# A nanobody against Rubritalea ribosome recycling factor

The target was ribosome recycling factor from Rubritalea, a bacterial protein that helps take ribosomes apart after translation. The site was a mostly helical, strongly acidic surface with a small hydrophobic patch, and the binder was a nanobody (VHH). All structures and outcomes here are a structural model's predictions, plausible but unverified by experiment.

Target sequence: MEPTSVLEEIEMTMEAAIEHMGVEFGSVRTGKASPSLVENVVVDVKSYGSKMKLRELAVITTPEPRQIMIQPYDASTVEDIDRGIREAQLGFNPVNEGKTLRLPIPELTEERRQEMVKRVKSISEDIKVRLRGCRKDGMDSGKKMKAENVLTEDSLRDFEAEVQEITNKYTKQVDEATASKEAEVMTV

Starting nanobody: QVQLQESGGGLVQAGDSLRLSCAASGRTDSIKIMGWFRQAPGKEREFVAASRFLTRYADSVKGRFTISRNNAKNTVYLQMNSLKPEDTAVYYCVASDKRGKSAEETLAEADYWGQGTQVTVSS

Modelled complex:
């Protein structure tokens, strides 16, 4: 096993943990309008005789931070879309403006914001546990390579410094992303 | 106790390559990290590259510059390809007898600095 290959694997593993954290943070609602809140709503389009996802039926935009605008490609489907959104029971009350739907997004309550902050912190801690596990695996690999005479005592110390520097880099990224997501959640 | 002597600087045109060398003498067995900093006129010194176990590079030079080290000769090299006018600076060889946690930060605070070699890249 080559020392540089081990260090590259550590960095790849930690990068994957950061990518996973990004996906998990994406699941945390912020009270801000986003097409993702409704784009996968299944709409029963009676005139077409089929069920379709909203993103297939309309342009979805966010002209304001707490407003979604839905512009159906086919204006005759507006009522089917309105019904589909209401039946999805997402807590939204569409306003039918004739050829478009406007979807006001209510602010999160203070209680709900606190729940989301707790979720963000929980995700962050889980990622840090993964980083610490990866660091430990790297340190253990270094000791094994020394025992196998691949590394000397001096080069083992250098290897361990590199493992720690990589770990610090990704831990900083976790802390920065966590602070940013928490701030986003607390923004009204 | 460690002396560093740079060589290989000069005047070149944009797109050209240069190779800098830095020979260390004195108590070279104590050296843990070697690297390069540069200082453009009117600017602060900035990190370029470091060699510890891994090599590390400033973002502005990644893919164009390569640091290498010959421990038997106590020499570090900086191969600079695809040079740009913004690479114009005095290049300093730097060495540290400490490992530190961060190669860049440890070299920035290092006691051993060469006198520098001028690299000028004309358009």
């Amino acid at each position: 096993m080559e020392p540089t290959s081990v260090l590259e694997e550590i960095e790849m593993t930690m990068e994957a943990a950061i990518e996973h954290m990004g996906v998990e943070f994406g699941s945390v609602r912020t009270g801000k309008a986003s097409p993702s809140l409704v784009e996968n709503v299944v709409v029963d389009v009676k005139s077409y005789g089929s069920k379709m996802k909203l993103r297939e039926l309309a342009v979805i935009t966010t002209p304001e931070p707490r407003q979604i605008m839905i512009q159906p490609y086919d204006a005759s489907t507006v009522e089917d879309i309105d019904r589909g959104i209401r039946e999805a029971q997402l807590g939204f009350n569409p306003v039918n403006e004739g050829k478009t739907l406007r979807l006001p997004i209510p602010e999160l309550t203070e209680e709900r914001r606190q729940e989301m902050v707790k979720r963000v912190k929980s995700i962050s801690e889980d990622i840090k546990v993964r980083l610490r596990g990866c660091r430990k695996d790297g340190m253990d690999s270094g000791k094994k390579m020394k025992a196998e005479n691949v590394l000397t005592e001096d080069s083992l110390r250098d290897f361990e410094a590199e493992v720690q520097e990589i770990t610090n880099k990704y831990t900083k990224q976790v802390d920065e992303a966590t602070a940013s997501k928490e701030a986003e959640v607390m923004t009204v | 106790q460690v002396q560093l002597q740079e060589s290989g600087g000069g005047l070149v045109q944009a797109g050209d390559s240069l190779r800098l060398s830095c020979a260390a003498s004195g108590r070279t067995d104590s050296i843990k990290i070697m690297g390069w900093f540069r200082q453009a006129p009117g600017k602060e010194r900035e990190f370029v590259a470091a060699s510890r176990f891994l090599t590390r590079y400033a973002d502005s030079v990644k893919g164009r510059f390569t640091i290498s080290r010959n421990n038997a000769k106590n020499t570090v090299y900086l191969q600079m390809n695809s040079l740009k006018p913004e690479d114009t600076a005095v290049y300093y060889c730097v060495a540290s007898d400490k490992r530190g946690k961060s190669a860049e930060e440890t070299l920035a605070e290092a006691d051993y600095w060469g006198q520098g070699t001028q690299v000028t890249v004309s358009s």

Residues are numbered sequentially along each chain, not by an antibody scheme. The target's acidic face included D154, D158, E162 and E165, and its hydrophobic patch included P3, L7, L151, F159 and I166. Each variant was made from, and compared with, the baseline, meaning the best design up to that point.

## CDR2 and the surface around E162

R52E reversed the charge of a CDR2 arginine that lay against target A161 and formed salt bridges with E162 and E165. Of the two, the baseline and the variant, the better predicted binder was the baseline. The model found no reliable placement for the variant, probably because a carboxylate would repel the glutamates that arginine had attracted.

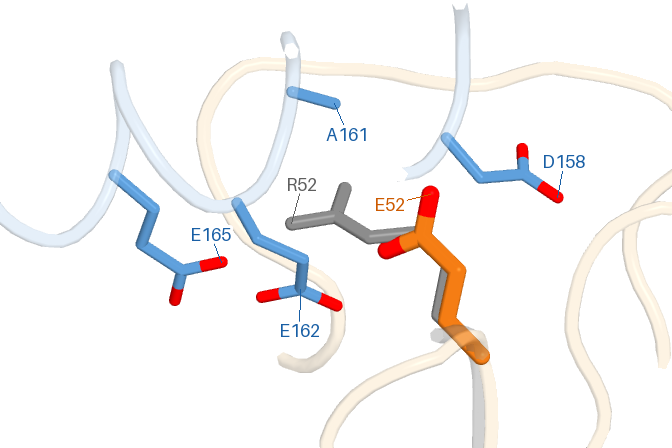
R52E laid onto the earlier design's pose near target D158, A161, E162 and E165, with the old side chain gray, the new one orange and target residues blue. The close-ups each come from a single predicted structure, whose polar contacts are dashed; the text follows the consensus of the predictions, so the two can differ.

F53S replaced the CDR2 ring that nestled among target P3, L7, L151, D158, F159 and E162, at a position whose backbone also hydrogen-bonded to E162. With F53S introduced, the predicted verdict for binding was impairment. The variant's pose was uncertain. Serine is presumably too small and polar to cover this patch.

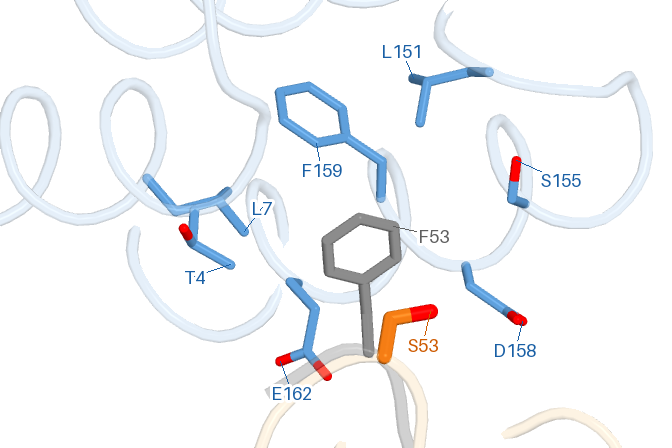
F53S laid onto the earlier design's pose, with target L7, L151, F159 and E162 among the residues drawn.

L54H changed the neighboring leucine, which touched target L7 and E162 and made its own backbone hydrogen bond to E162. The model's output was impaired binding, with no dependable pose. A flat, polar imidazole may be a poor partner for the aliphatic side chain of L7.

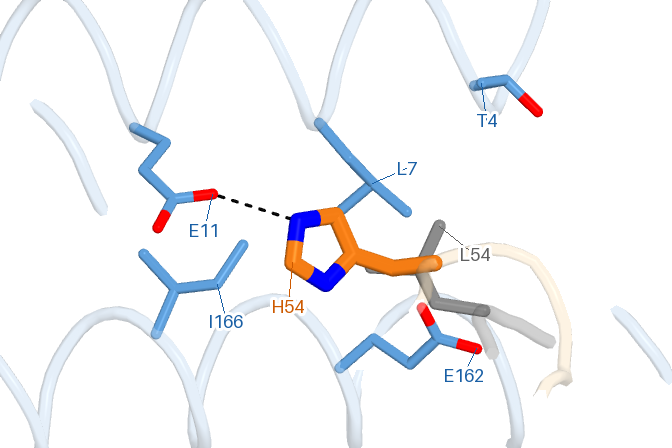
L54H beside target T4, L7, E11, E162 and I166.

## CDR3 along the acidic helix

R99Y altered a CDR3 arginine that formed salt bridges with target D154 and D158 and hydrogen-bonded to the D154 backbone. It also pressed against D158 and the like-charged R157. I read the prediction as a loss for binding. The complex could not be modelled with confidence, but tyrosine may have given up the salt bridges while keeping bulk beside R157.

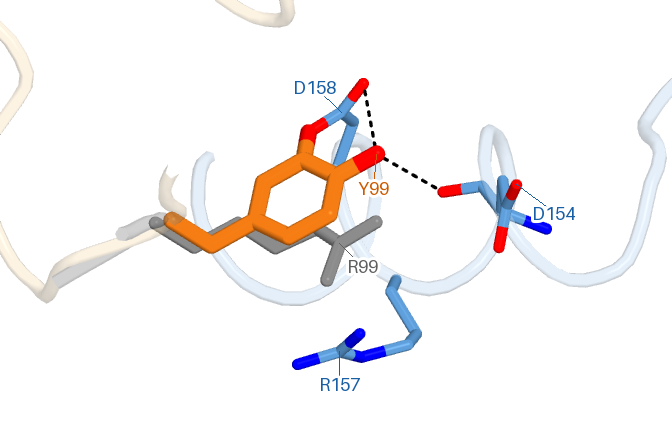
R99Y beside target D154, R157 and D158.

K101S shortened a CDR3 lysine that only grazed target A161 and E165. Between baseline and variant, the better predicted binder was the variant, which became the new baseline. Serine lightly brushed A161, Q164, E165 and N168, while binder R99 lost its hydrogen bond to the D154 backbone. These contacts did not explain the gain, though a small polar residue may sit here more easily than a long lysine with no salt bridge.

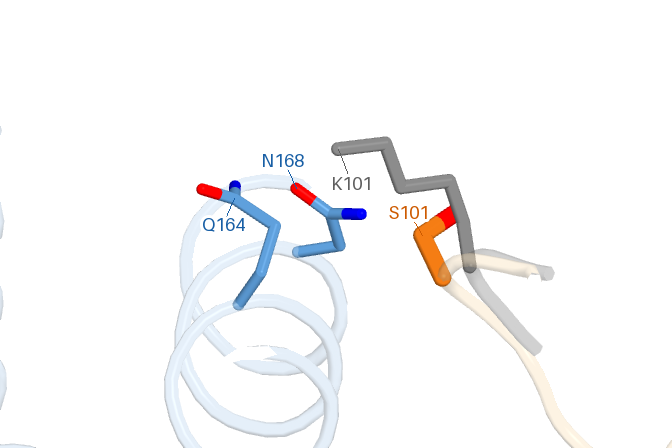
K101S beside target Q164 and N168.

R99S+E104R changed two CDR3 residues. R99 still bridged to target D154 and D158 and leaned on R157, whereas E104 had no stable contact with the target. With the pair introduced, the computed verdict was improvement, and both were carried forward. S99 hydrogen-bonded to D158, and R104 likewise made no lasting contact. Elsewhere in the binder, K32 gained packing and a salt bridge with D158, R52 settled against E162, and R56 stopped packing on E165. Serine may have relieved crowding near R157, and R104 may have suited the site's overall negative charge, but this variant could not separate the two.

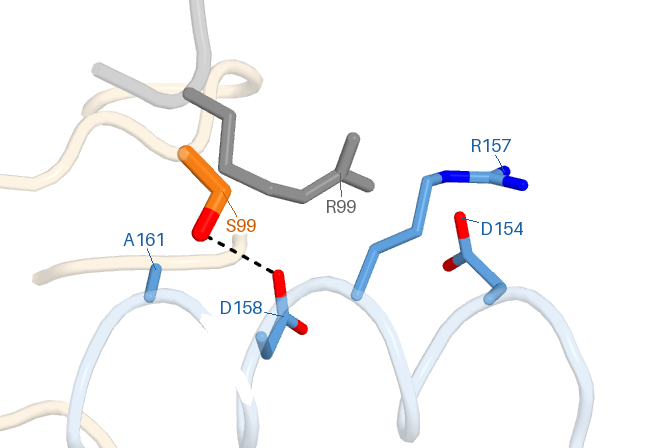
R99S beside target D154, R157, D158 and A161.

## The carboxylates facing CDR1 and CDR2

R56K exchanged one cation for another at a CDR2 position that formed salt bridges with target E162 and E165. The model reported impaired binding. Lysine kept those bridges and added packing on E165, so the contacts gave no clear reason. Arginine's broad guanidinium group may span neighboring carboxylates better than a single ammonium group.

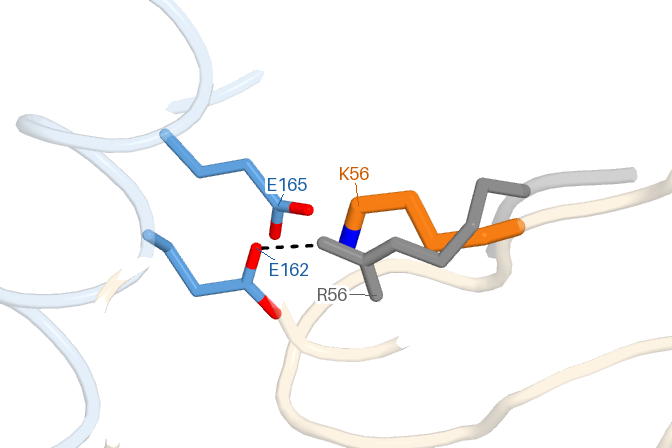
R56K beside target E162 and E165.

K32R made the opposite exchange in CDR1, where lysine bridged to target D154 and D158 and rested against D158. As I see it, this was a predicted gain for binding, and R32 joined the baseline. The arginine concentrated on D154, with packing and a salt bridge, while binder R52 came to lie against D158. The benefit may have come from a better fit to D154 or from that adjustment in CDR2.

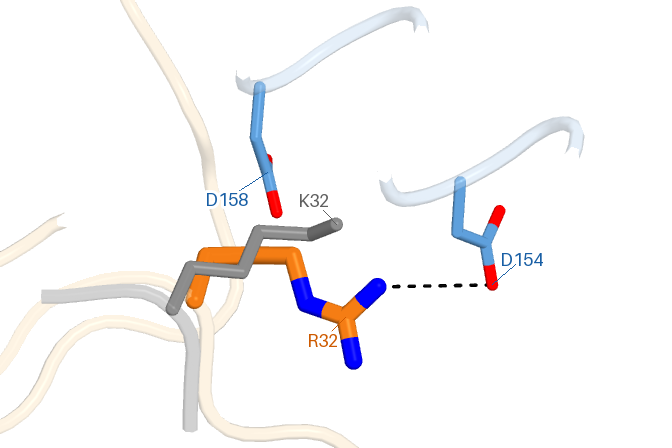
K32R beside target D154 and D158.

## The central helix and its hydrophobic flank

L54S put a small polar residue in place of the CDR2 leucine, which now touched target I166 as well as L7 and E162. Of the two designs, the baseline was the better predicted binder by a wide margin. The variant had no trustworthy pose. Together with the histidine result, this suggested that L7 and I166 need a substantial nonpolar partner.

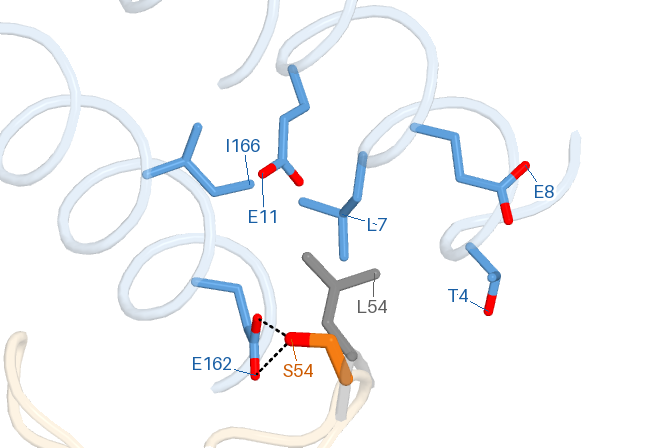
L54S with target L7, E162 and I166 among the residues drawn.

R56Y+S99R replaced the CDR2 arginine paired with target E162 and E165, and the CDR3 serine that touched and hydrogen-bonded to D158. With both introduced, the predicted verdict was severe impairment. Y56 packed against E162 and E165, with hydrogen bonds in place of salt bridges. R99 bridged to D154 and D158 but lay against the positive R157, and binder R52 lost its packing on D158. Lost charge pairing and renewed repulsion were both plausible causes, and this variant alone could not apportion them.

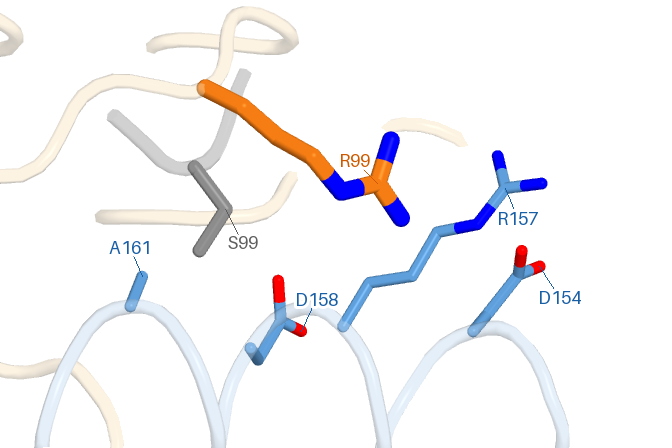
S99R beside target D154, R157, D158 and A161.

R52G+L54V trimmed two CDR2 side chains. R52 had lain along target D158, A161 and E162 and bridged to E162 and E165, while L54 had touched L7, E162 and I166. The model's output was greatly impaired binding, and it could not settle on a pose. Glycine cannot form a salt bridge, and valine may fall short of the hydrophobic patch, but neither substitution was tested alone.

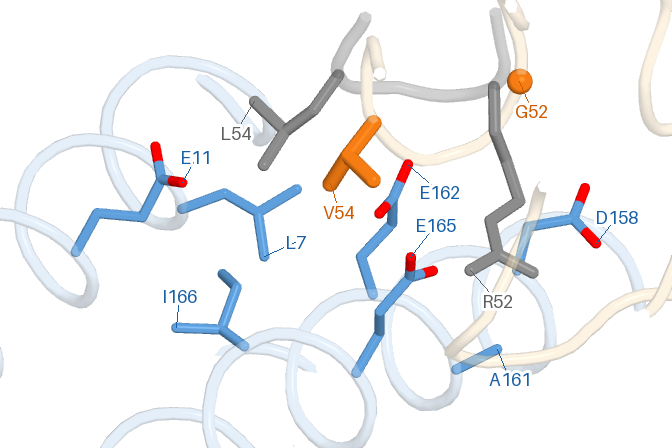
L54V+R52G laid onto the earlier design's pose, with target L7, A161, E162, E165 and I166 among the residues drawn.

## CDR3 from D158 to E165

S99R, this time alone, replaced the serine that rested on and hydrogen-bonded to target D158. I read the prediction as a large loss for binding. Arginine formed salt bridges with D154 and D158, hydrogen-bonded to the D154 backbone and packed on R157 and D158. Binder R52 gained a hydrogen bond to the A161 backbone but lost its packing on D158, and S101 lost its contact with Q164. The long side chain probably disturbed its neighbors' fit, at a cost its salt bridges did not repay. With R104 present in both designs, this isolated a preference for serine over arginine in this baseline.

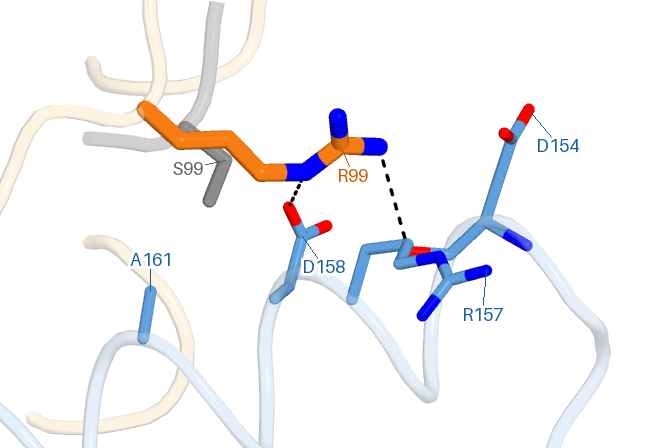
S99R with target D154, R157, D158 and A161.

S102Y+A103G changed a CDR3 serine that just brushed target E165 and an alanine whose backbone hydrogen-bonded to it. Between baseline and variant, the baseline was by far the better predicted binder. No convincing pose emerged. Tyrosine may have been too bulky, or glycine may have loosened the loop that presented the hydrogen bond, and the two could not be told apart.

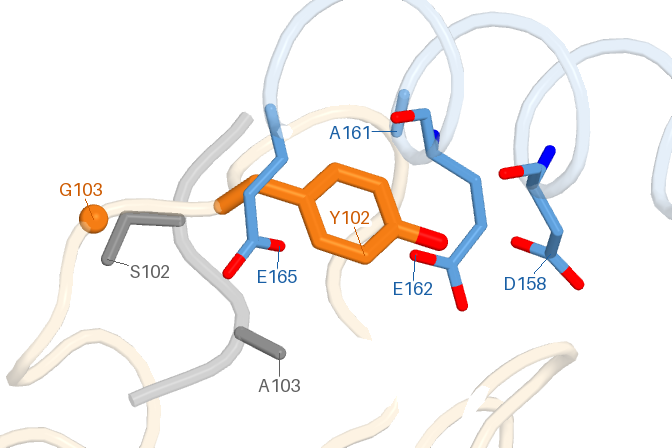
S102Y+A103G laid onto the earlier design's pose near target D158, A161, E162 and E165.

S101N slightly enlarged the CDR3 serine that now rested against target Q164. With it introduced, the computed verdict was essentially no change, so the baseline kept serine. Asparagine made the same contact with Q164, suggesting that either compact, neutral, polar side chain could serve.

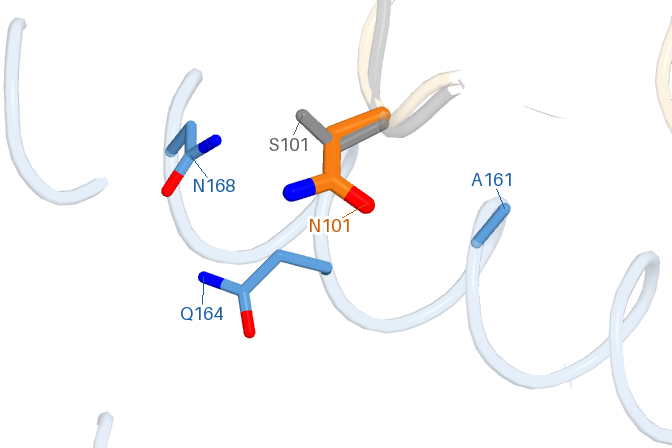
S101N beside target A161, Q164 and N168.

## The hydrophobic patch and the acids around it

F53G removed the CDR2 ring, which by now touched target S155 in addition to P3, L7, L151, D158, F159 and E162. The model reported greatly impaired binding and could not place the variant reliably. As with serine, the likely cause was the loss of the nonpolar bulk that joined CDR2 to the patch.

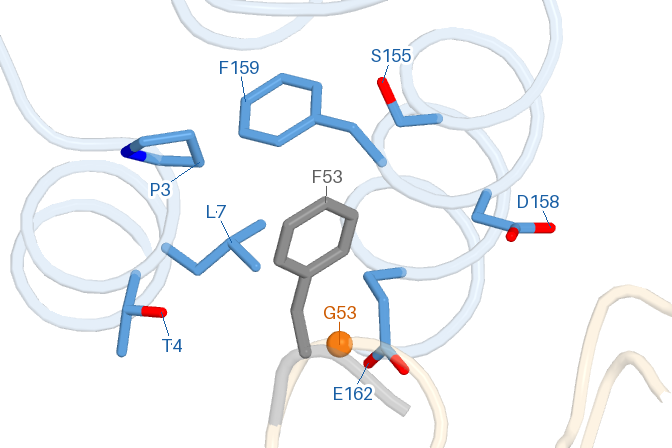
F53G with target P3, L7, F159 and E162 among the residues drawn.

R56Y, now on its own, replaced the arginine that bridged to target E162 and E165. The way I see it, this was a predicted loss for binding. Tyrosine packed on and hydrogen-bonded to those glutamates, but neutral contacts apparently did not make up for the charge pairing. Since lysine had also fallen short, the preference seemed to involve arginine's shape as well as its charge.

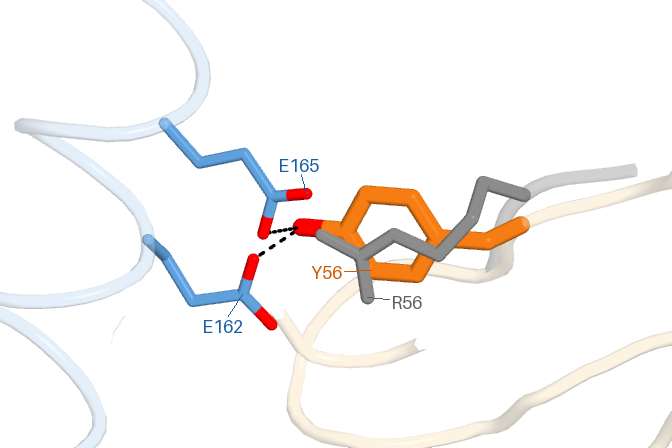
R56Y beside target E162 and E165.

R32L put a hydrocarbon side chain in place of the CDR1 arginine that packed on and bridged to target D154. Of the two, the better predicted binder was the baseline. Leucine lay against D158 instead, and binder R52 gained a hydrogen bond to the A161 backbone. The loss probably reflected the missing salt bridge to D154, which lysine and arginine had each supplied.

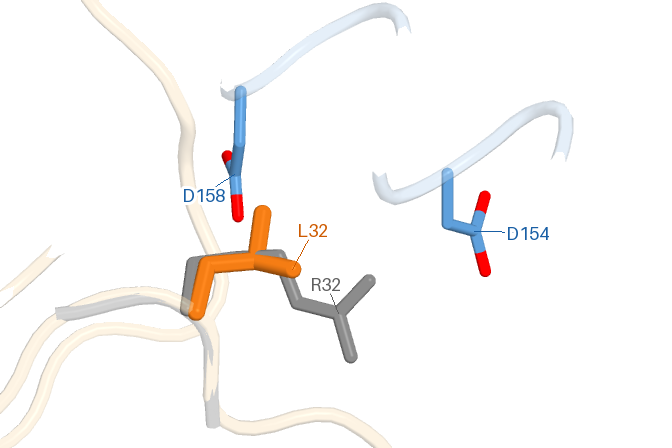
R32L beside target D154 and D158.

## The resulting interface

The best design carried K32R+R99S+K101S+E104R. It was predicted to bind far better than the starting nanobody, although its modelled interface was only moderately confident.

Best design: QVQLQESGGGLVQAGDSLRLSCAASGRTDSIRIMGWFRQAPGKEREFVAASRFLTRYADSVKGRFTISRNNAKNTVYLQMNSLKPEDTAVYYCVASDKSGSSARETLAEADYWGQGTQVTVSS

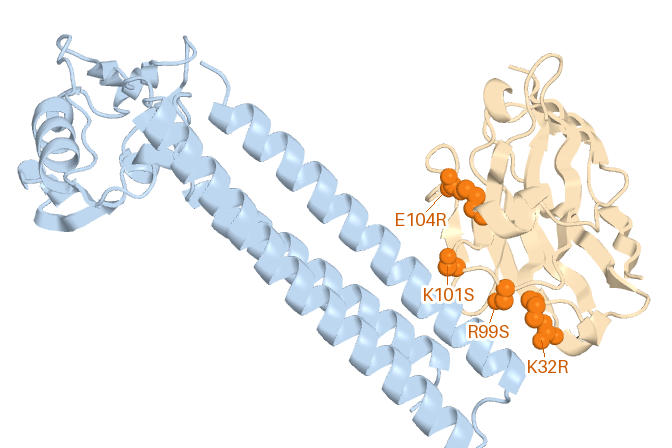
The whole final complex, with the target pale blue, the binder pale orange and the side chains that differ from the start shown as orange spheres.

## What this target wants from a binder

The predictions favored a hydrophobic anchor in CDR2, with binder F53 covering target P3, L7, L151 and F159, binder L54 against L7 and I166, and the backbone of each hydrogen-bonded to E162. Around it they favored arginines, at binder position 32 for target D154 and at 52 and 56 for E162 and E165. Lysine was a poorer choice at both 32 and 56.

In CDR3 they favored compact polar residues, with serine at 99 facing target D158 and serine or asparagine at 101 facing Q164. Binder S102 and A103, the latter hydrogen-bonded through its backbone to E165, were best kept on the evidence of one paired change. R104 was retained, but its own contribution remained unknown.

The predictions argued against small or polar replacements at 53 and 54, an acid at 52, and the neutral residues tried at 32 and 56. They also argued against bulk at 99, next to target R157, where even an arginine with salt bridges to this acidic site fared worse than serine.